The target is a TNT domain-containing protein from the Burkholderiaceae, possibly just one domain of it. The binding site is made largely of loops, with short strands and the edge of a helix.

Target sequence: MAGFGASKTVDVVSEAANSTSTSTAIQTYWPPNSGFFTQPVNQTLEAGTVVSRYGGFYDASGNFVDYGNFVAPADIPYGMRALPPGTDASKPLSVYQVVTPIQNVPTGPASPWFGELGLGTQHQLPLTIQDYLDSGALQLLNRTNPTK

Starting antibody Fv: VH: QVQLVQSGAEVKKPGASVKVSCKASGYFSPSDRDHWVRQAPGQGLEWMGTIRIYLGKTNYAQKFQGRVSMTRDTSTSTVYMELSSLRYEDTAVYYCARAAHGDPPLGPFSDHISLAYWGQGTLVTVSS VL: QSVLTQPASVSGSPGQSITISCTGTSSDTGDYDYISWYQQHPGKAPKLMIYEDSIRPSGVSSRFSGSKSGNTASLTISGLQAEDEADYYCFSQYTKKIWVFGGGTKLTVL

Numbering is sequential along each chain. All structures and binding changes here are a model's predictions, not observations.

Initially, CDR-H3 stretches from target Trp30 to Tyr67, the light-chain loops cover target Phe57 to Asn63, and heavy-chain Arg52 forms a salt bridge with target Asp131. Each mutant is compared with the reference, the best design so far.

We begin with light-chain Y94F + T95Q. Tyr94 rests on target Ala60, sharing a backbone hydrogen bond, while Thr95 grazes target Asp59 and Ser61. Predicted binding is weaker. No reliable pose emerges, and since Tyr94's hydrogen bond does not use its hydroxyl, the contacts offer little explanation.

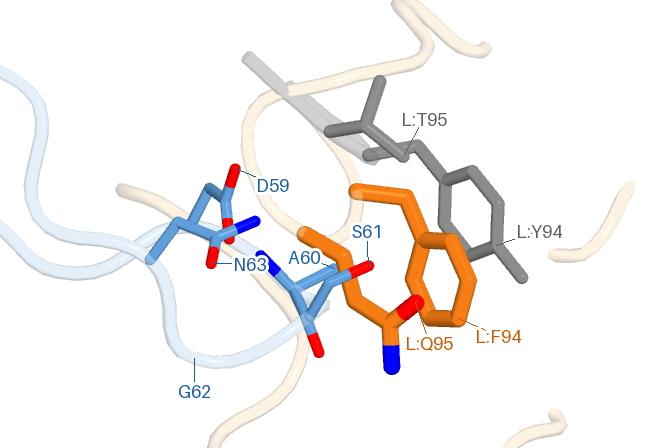
Light-chain Y94F + T95Q overlaid on the reference pose near target Asp59 to Asn63, with old side chains gray, new ones orange and target residues blue. The close-ups each come from a single predicted structure, whose polar contacts are dashed; the discussion ignores those that don't recur across predictions.

In heavy-chain Y54F + G107L + I113V, Tyr54 has no lasting contact, Gly107 brushes target Trp30, and Ile113 lies against target Tyr67. The modelled interface deteriorates sharply, leaving no dependable pose. Losing glycine's flexibility or shortening Ile113 could each unsettle CDR-H3.

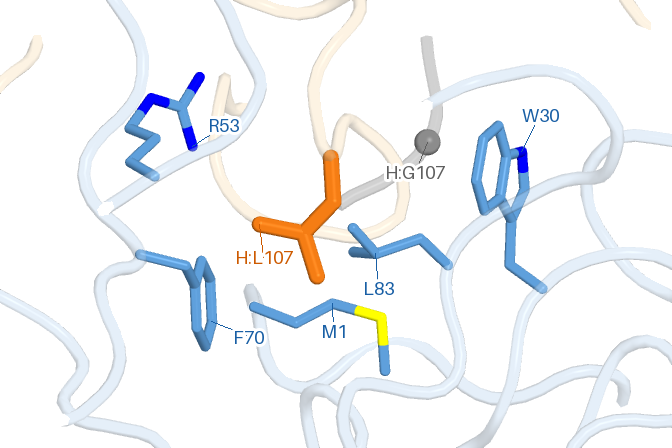
Heavy-chain G107L overlaid on the reference pose, with target Trp30, Arg53 and Phe70.

Heavy-chain L55T + P105F + D111Y alters marginal contacts, Leu55 with target Asp131 and Pro105 with target Ile26 and Gln27. It also replaces Asp111, which forms a salt bridge with target Lys91 and hydrogen bonds with the target backbone at Gly56 and Tyr67. This mutant is a much poorer predicted binder, with uncertain placement. I suspect the lost carboxylate, though it is not isolated.

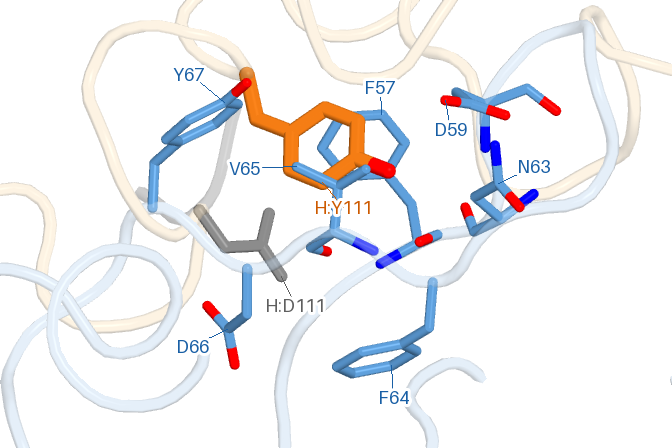
Heavy-chain D111Y overlaid on the reference pose, with target Phe57, Asp66 and Tyr67.

Next is heavy-chain L106I + light-chain Y94L. Leu106 skims target Trp30, and Tyr94 sits on target Ala60. The pair comes out ahead in the prediction and becomes the reference. Ile106 remains peripheral, but the pose shifts: Leu94's backbone bonds to target Ser61, and light-chain Gln93 takes over the backbone bond to Ala60. Some contacts with target Phe57 and Tyr67 are lost. The smaller leucine may let CDR-L3 settle differently, though Ile106 could also contribute.

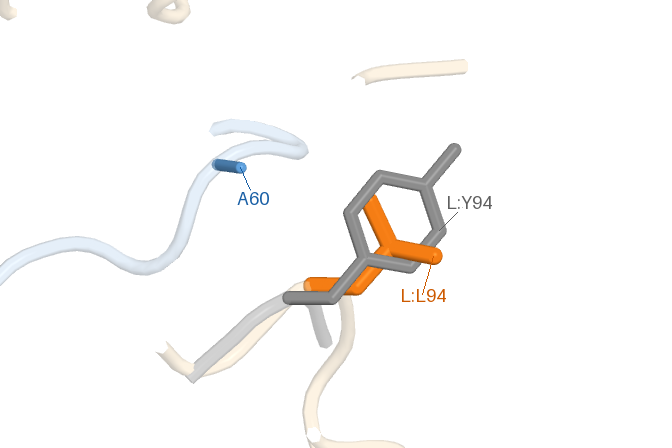
Light-chain Y94L beside target Ala60.

Heavy-chain D111Y + light-chain L94Y replaces the aspartate paired with target Lys91 and the leucine bonded to target Ser61. Predicted binding is far weaker, and the pose is unresolved. Tyrosine at 94 was compatible with the starting complex, so suspicion again falls on position 111.

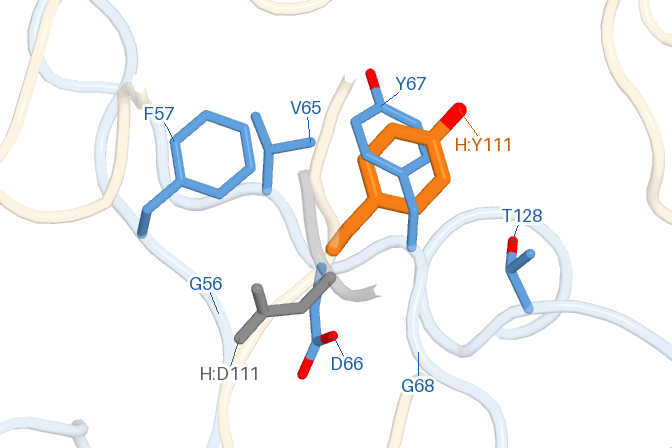
Heavy-chain D111Y overlaid on the reference pose, with target Gly56, Asp66 and Tyr67.

In heavy-chain P108Y + I113V + light-chain D31W, Pro108 rests on target Trp30, Ile113 meets target Tyr67, and Asp31 just reaches target Lys148. The combination is predicted to be very damaging. In a shifted pose, Tyr108 lies on target Phe70 and Trp31 on target Pro146, while Val113 loses Tyr67 and light-chain Tyr32 loses its hydrogen bond to Pro146. The new aromatic contacts apparently cannot repay these losses.

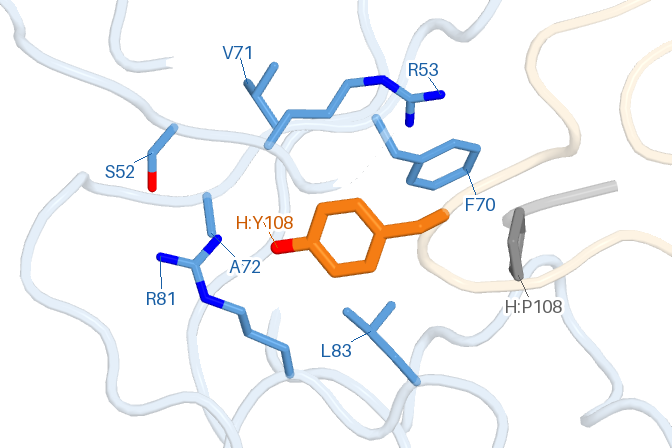
Heavy-chain P108Y near target Arg53, Phe70 and Leu83, with the old binder overlaid on the new pose.

Heavy-chain S110Q + light-chain T95S changes lightly engaged residues: Ser110 near target Tyr67 and Gly68, and Thr95 near target Asp59 and Ser61. The mutant falls far behind in the prediction and has no trustworthy pose. Such faint contacts do not explain this, although glutamine might crowd the turn beside heavy-chain Asp111.

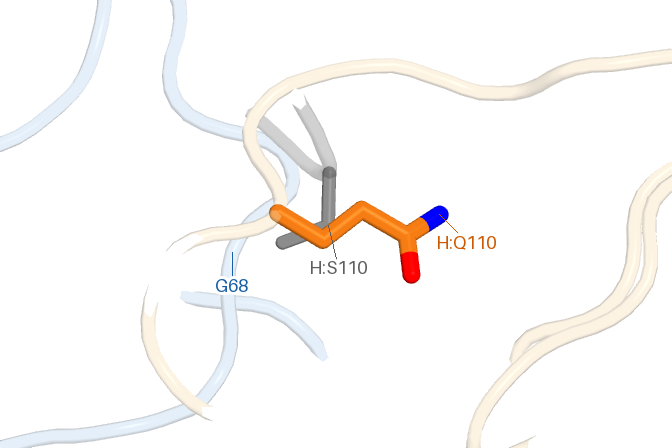
Heavy-chain S110Q beside target Gly68.

With heavy-chain F109R + I113V, the residues replaced lie against target Trp30 and Tyr67, respectively. The modelled interface deteriorates greatly and cannot be placed with confidence. Arginine probably suits this nonpolar patch poorly, but every mutant carrying I113V has fared badly, so the blame may be shared.

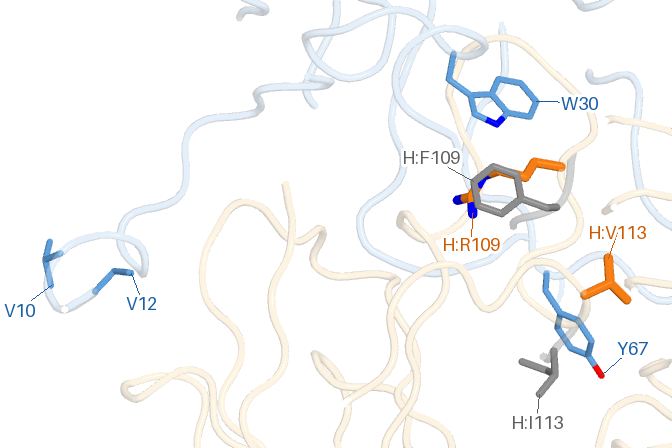
Heavy-chain F109R + I113V with target Trp30 and Tyr67.

Light-chain Y32E + W99F concerns Tyr32, which contacts target Tyr58, Asn145 and Pro146 and hydrogen-bonds to the proline's backbone, and Trp99, which leans on target Tyr67. Predicted binding is much weaker, without a settled pose. Reducing aromatic surface at both places is a plausible cause, but their contributions cannot be separated.

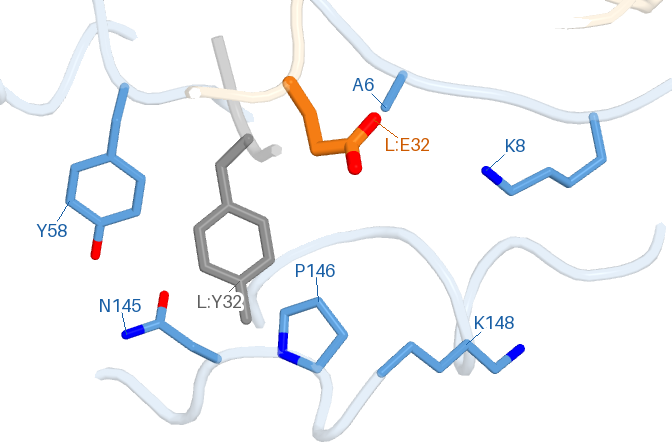
Light-chain Y32E with target Tyr58, Asn145 and Pro146.

Heavy-chain I106F + light-chain L94Y puts rings in place of Ile106, at the edge of target Trp30, and Leu94, bonded to target Ser61. This is a poorer predicted binder. The pose moves, Phe106 only grazes target Phe4 and Trp30, and Tyr94 makes backbone bonds with Ala60 and Ser61. Contacts are gained elsewhere too, so they do not account for the decline. The milder setback does support Asp111 as the main casualty in D111Y + L94Y.

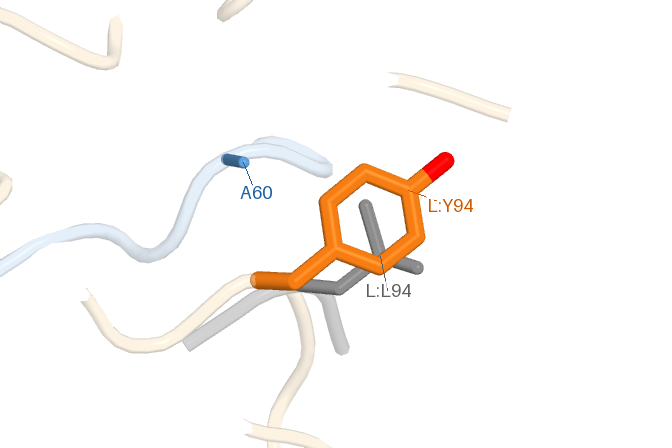
Light-chain L94Y beside target Ala60.

In heavy-chain F109L + light-chain Y34S + L94M, Phe109 contacts target Trp30, Tyr34 touches target Phe57 and hydrogen-bonds to target Lys91, and Leu94 bonds to target Ser61. The set is predicted to be severely damaging, and no convincing pose is found. Removing both rings probably leaves gaps, and serine is likely too short to reach Lys91.

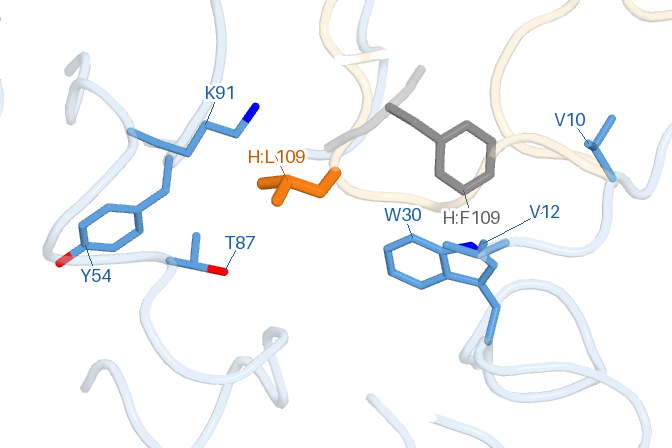
Heavy-chain F109L overlaid on the reference pose, with target Trp30, Tyr54 and Lys91.

Heavy-chain S110P + light-chain D33N + E52Q involves Ser110, close to target Tyr67 and Gly68, Asp33, brushing target Phe57 and Tyr58, and Glu52, salt-bridged to target Lys91. The mutant comes out well behind in the prediction, its pose uncertain. Neutralizing Glu52 would sacrifice the salt bridge, and proline could distort CDR-H3.

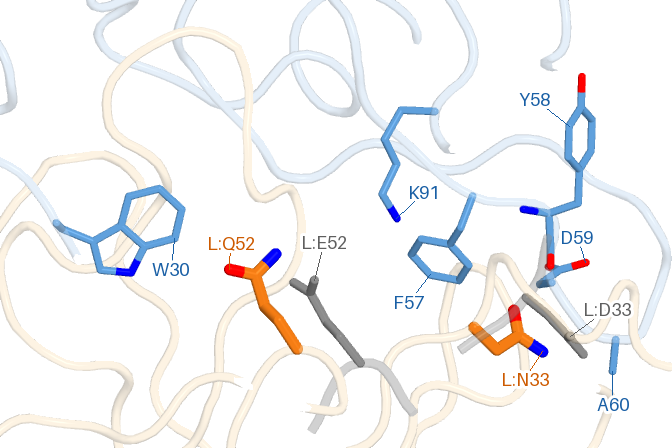
Light-chain D33N + E52Q with target Phe57, Tyr58 and Lys91.

Now consider heavy-chain S31A + light-chain Q93E + K97Y. Ser31 skims target Pro126 and Thr128. Gln93 contacts target Phe57 and Asp59 and hydrogen-bonds to Ala60 and Tyr67, while Lys97 has no stable partner. Predicted binding is stronger, and this mutant becomes the reference. In an adjusted pose, Tyr97 lies against target Tyr67, Gln130 and Asp134, hydrogen-bonding to Asp134. Ala31 nestles against target Leu127 and forms a backbone bond with Pro126. Glu93 keeps the Tyr67 hydrogen bond but brings a negative charge near Asp59. Tyr97's reach to the helix seems the likeliest benefit, though no substitution is tested alone.

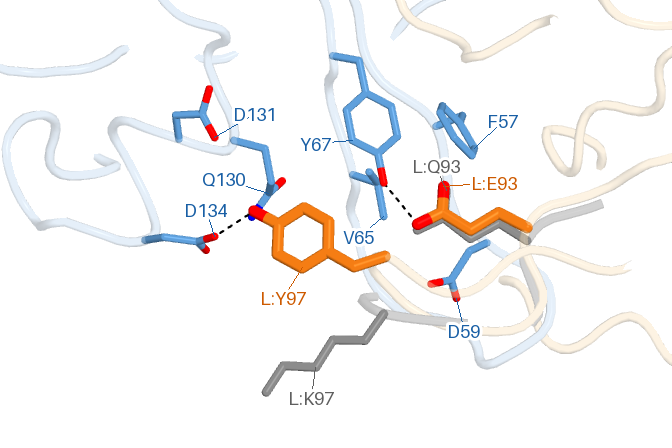
Light-chain Q93E + K97Y with target Asp59, Tyr67, Gln130 and Asp134.

In heavy-chain L55M + D111N, Leu55 now rests on target Leu127, and Asp111 still engages target Gly56, Tyr67 and Lys91. The modelled interface deteriorates markedly. The pose shifts and Met55 retains Leu127, but Asn111 loses the salt bridge and hydrogen bonds, only grazing target Arg53, Tyr67 and Gly68. Asparagine is nearly aspartate's shape, so the charge appears to matter, consistent with both D111Y mutants.

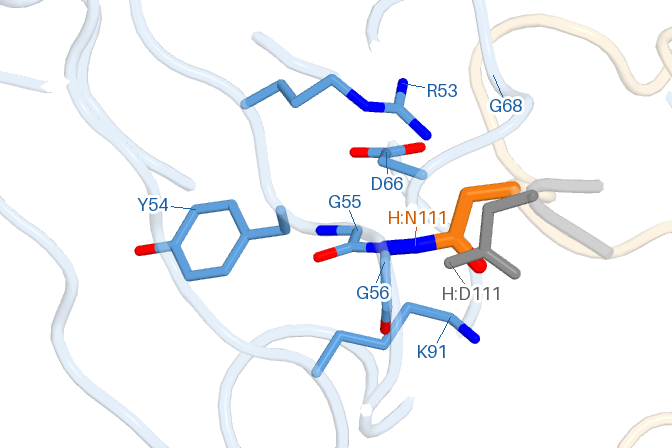
Heavy-chain D111N with target Arg53, Gly56, Asp66 and Lys91.

Heavy-chain P30R + light-chain Y32D replaces Pro30, lightly touching target Pro126 and Leu127, and Tyr32, which has no persistent contact in this reference. The pair is predicted to be tolerated, with about equal binding, and the reference stays. Arg30 meets Pro126 and Asp32 meets target Tyr58. Tyr32 thus seems dispensable in this pose, which cautions against blaming it alone for the Y32E + W99F result.

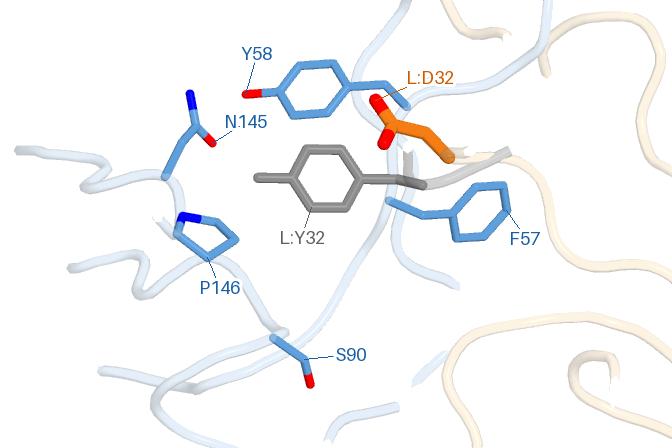
Light-chain Y32D with target Phe57, Tyr58 and Pro146.

In heavy-chain H112S + light-chain D53N, His112 lies against target Phe57, and Asp53 makes no regular contact. The pair is predicted to be advantageous and is carried forward. Ser112 still touches Phe57, and Asn53 remains unengaged. As the pose shifts, light-chain Lys96 leaves target Gln130, but heavy-chain Asp111 gains contact with target Gly55 and a salt bridge to target Arg53. The smaller serine may let its neighbor seat more deeply, though an indirect effect of D53N is possible.

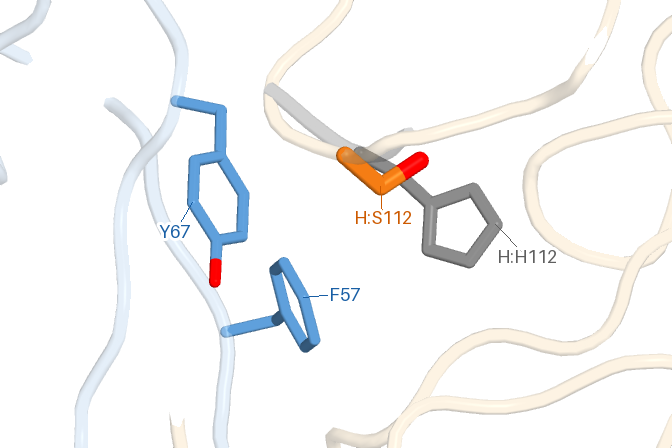
Heavy-chain H112S with target Phe57 and Tyr67.

That mutant is the best overall, a far better predicted binder than the start, with a confidently modelled interface. It carries heavy-chain S31A + L106I + H112S and light-chain D53N + Q93E + Y94L + K97Y.

Final sequence: VH: QVQLVQSGAEVKKPGASVKVSCKASGYFSPADRDHWVRQAPGQGLEWMGTIRIYLGKTNYAQKFQGRVSMTRDTSTSTVYMELSSLRYEDTAVYYCARAAHGDPPIGPFSDSISLAYWGQGTLVTVSS VL: QSVLTQPASVSGSPGQSITISCTGTSSDTGDYDYISWYQQHPGKAPKLMIYENSIRPSGVSSRFSGSKSGNTASLTISGLQAEDEADYYCFSELTKYIWVFGGGTKLTVL

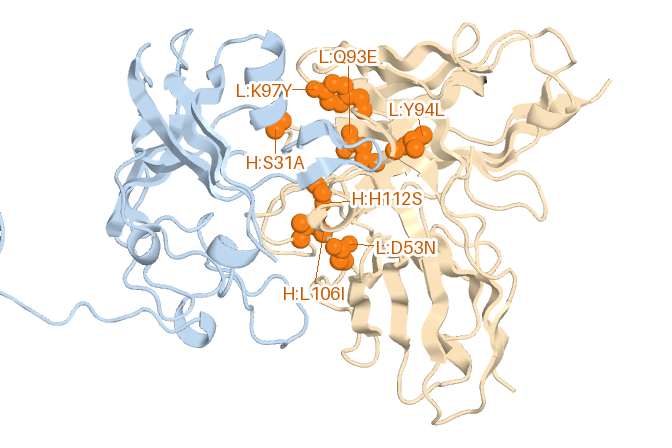
The final complex, target pale blue and binder pale orange, with side chains that differ from the start as orange spheres.

Above all, the predictions favor aspartate at heavy-chain 111, paired with target Arg53 and Lys91 despite nearby Asp66, with a small serine beside it at 112. They favor nonpolar cover for the target's rings: heavy-chain Pro108 and Phe109 on Trp30, heavy-chain Ile113 and light-chain Trp99 on Tyr67, and light-chain Tyr34 on Phe57. The preferred CDR-L3 has leucine at 94, its backbone bonded to target Ser61, and tyrosine at 97 reaching target Asp134. Heavy-chain Ala31 and Leu55 cover target Leu127, while heavy-chain Arg52 pairs with target Asp131.

The predictions argue against neutralizing Asp111, shrinking those nonpolar side chains, or putting bulkier residues at heavy-chain 106 to 108 and glutamine or proline at 110. Because substitutions always came in groups, these preferences remain inferences, firmest for Asp111.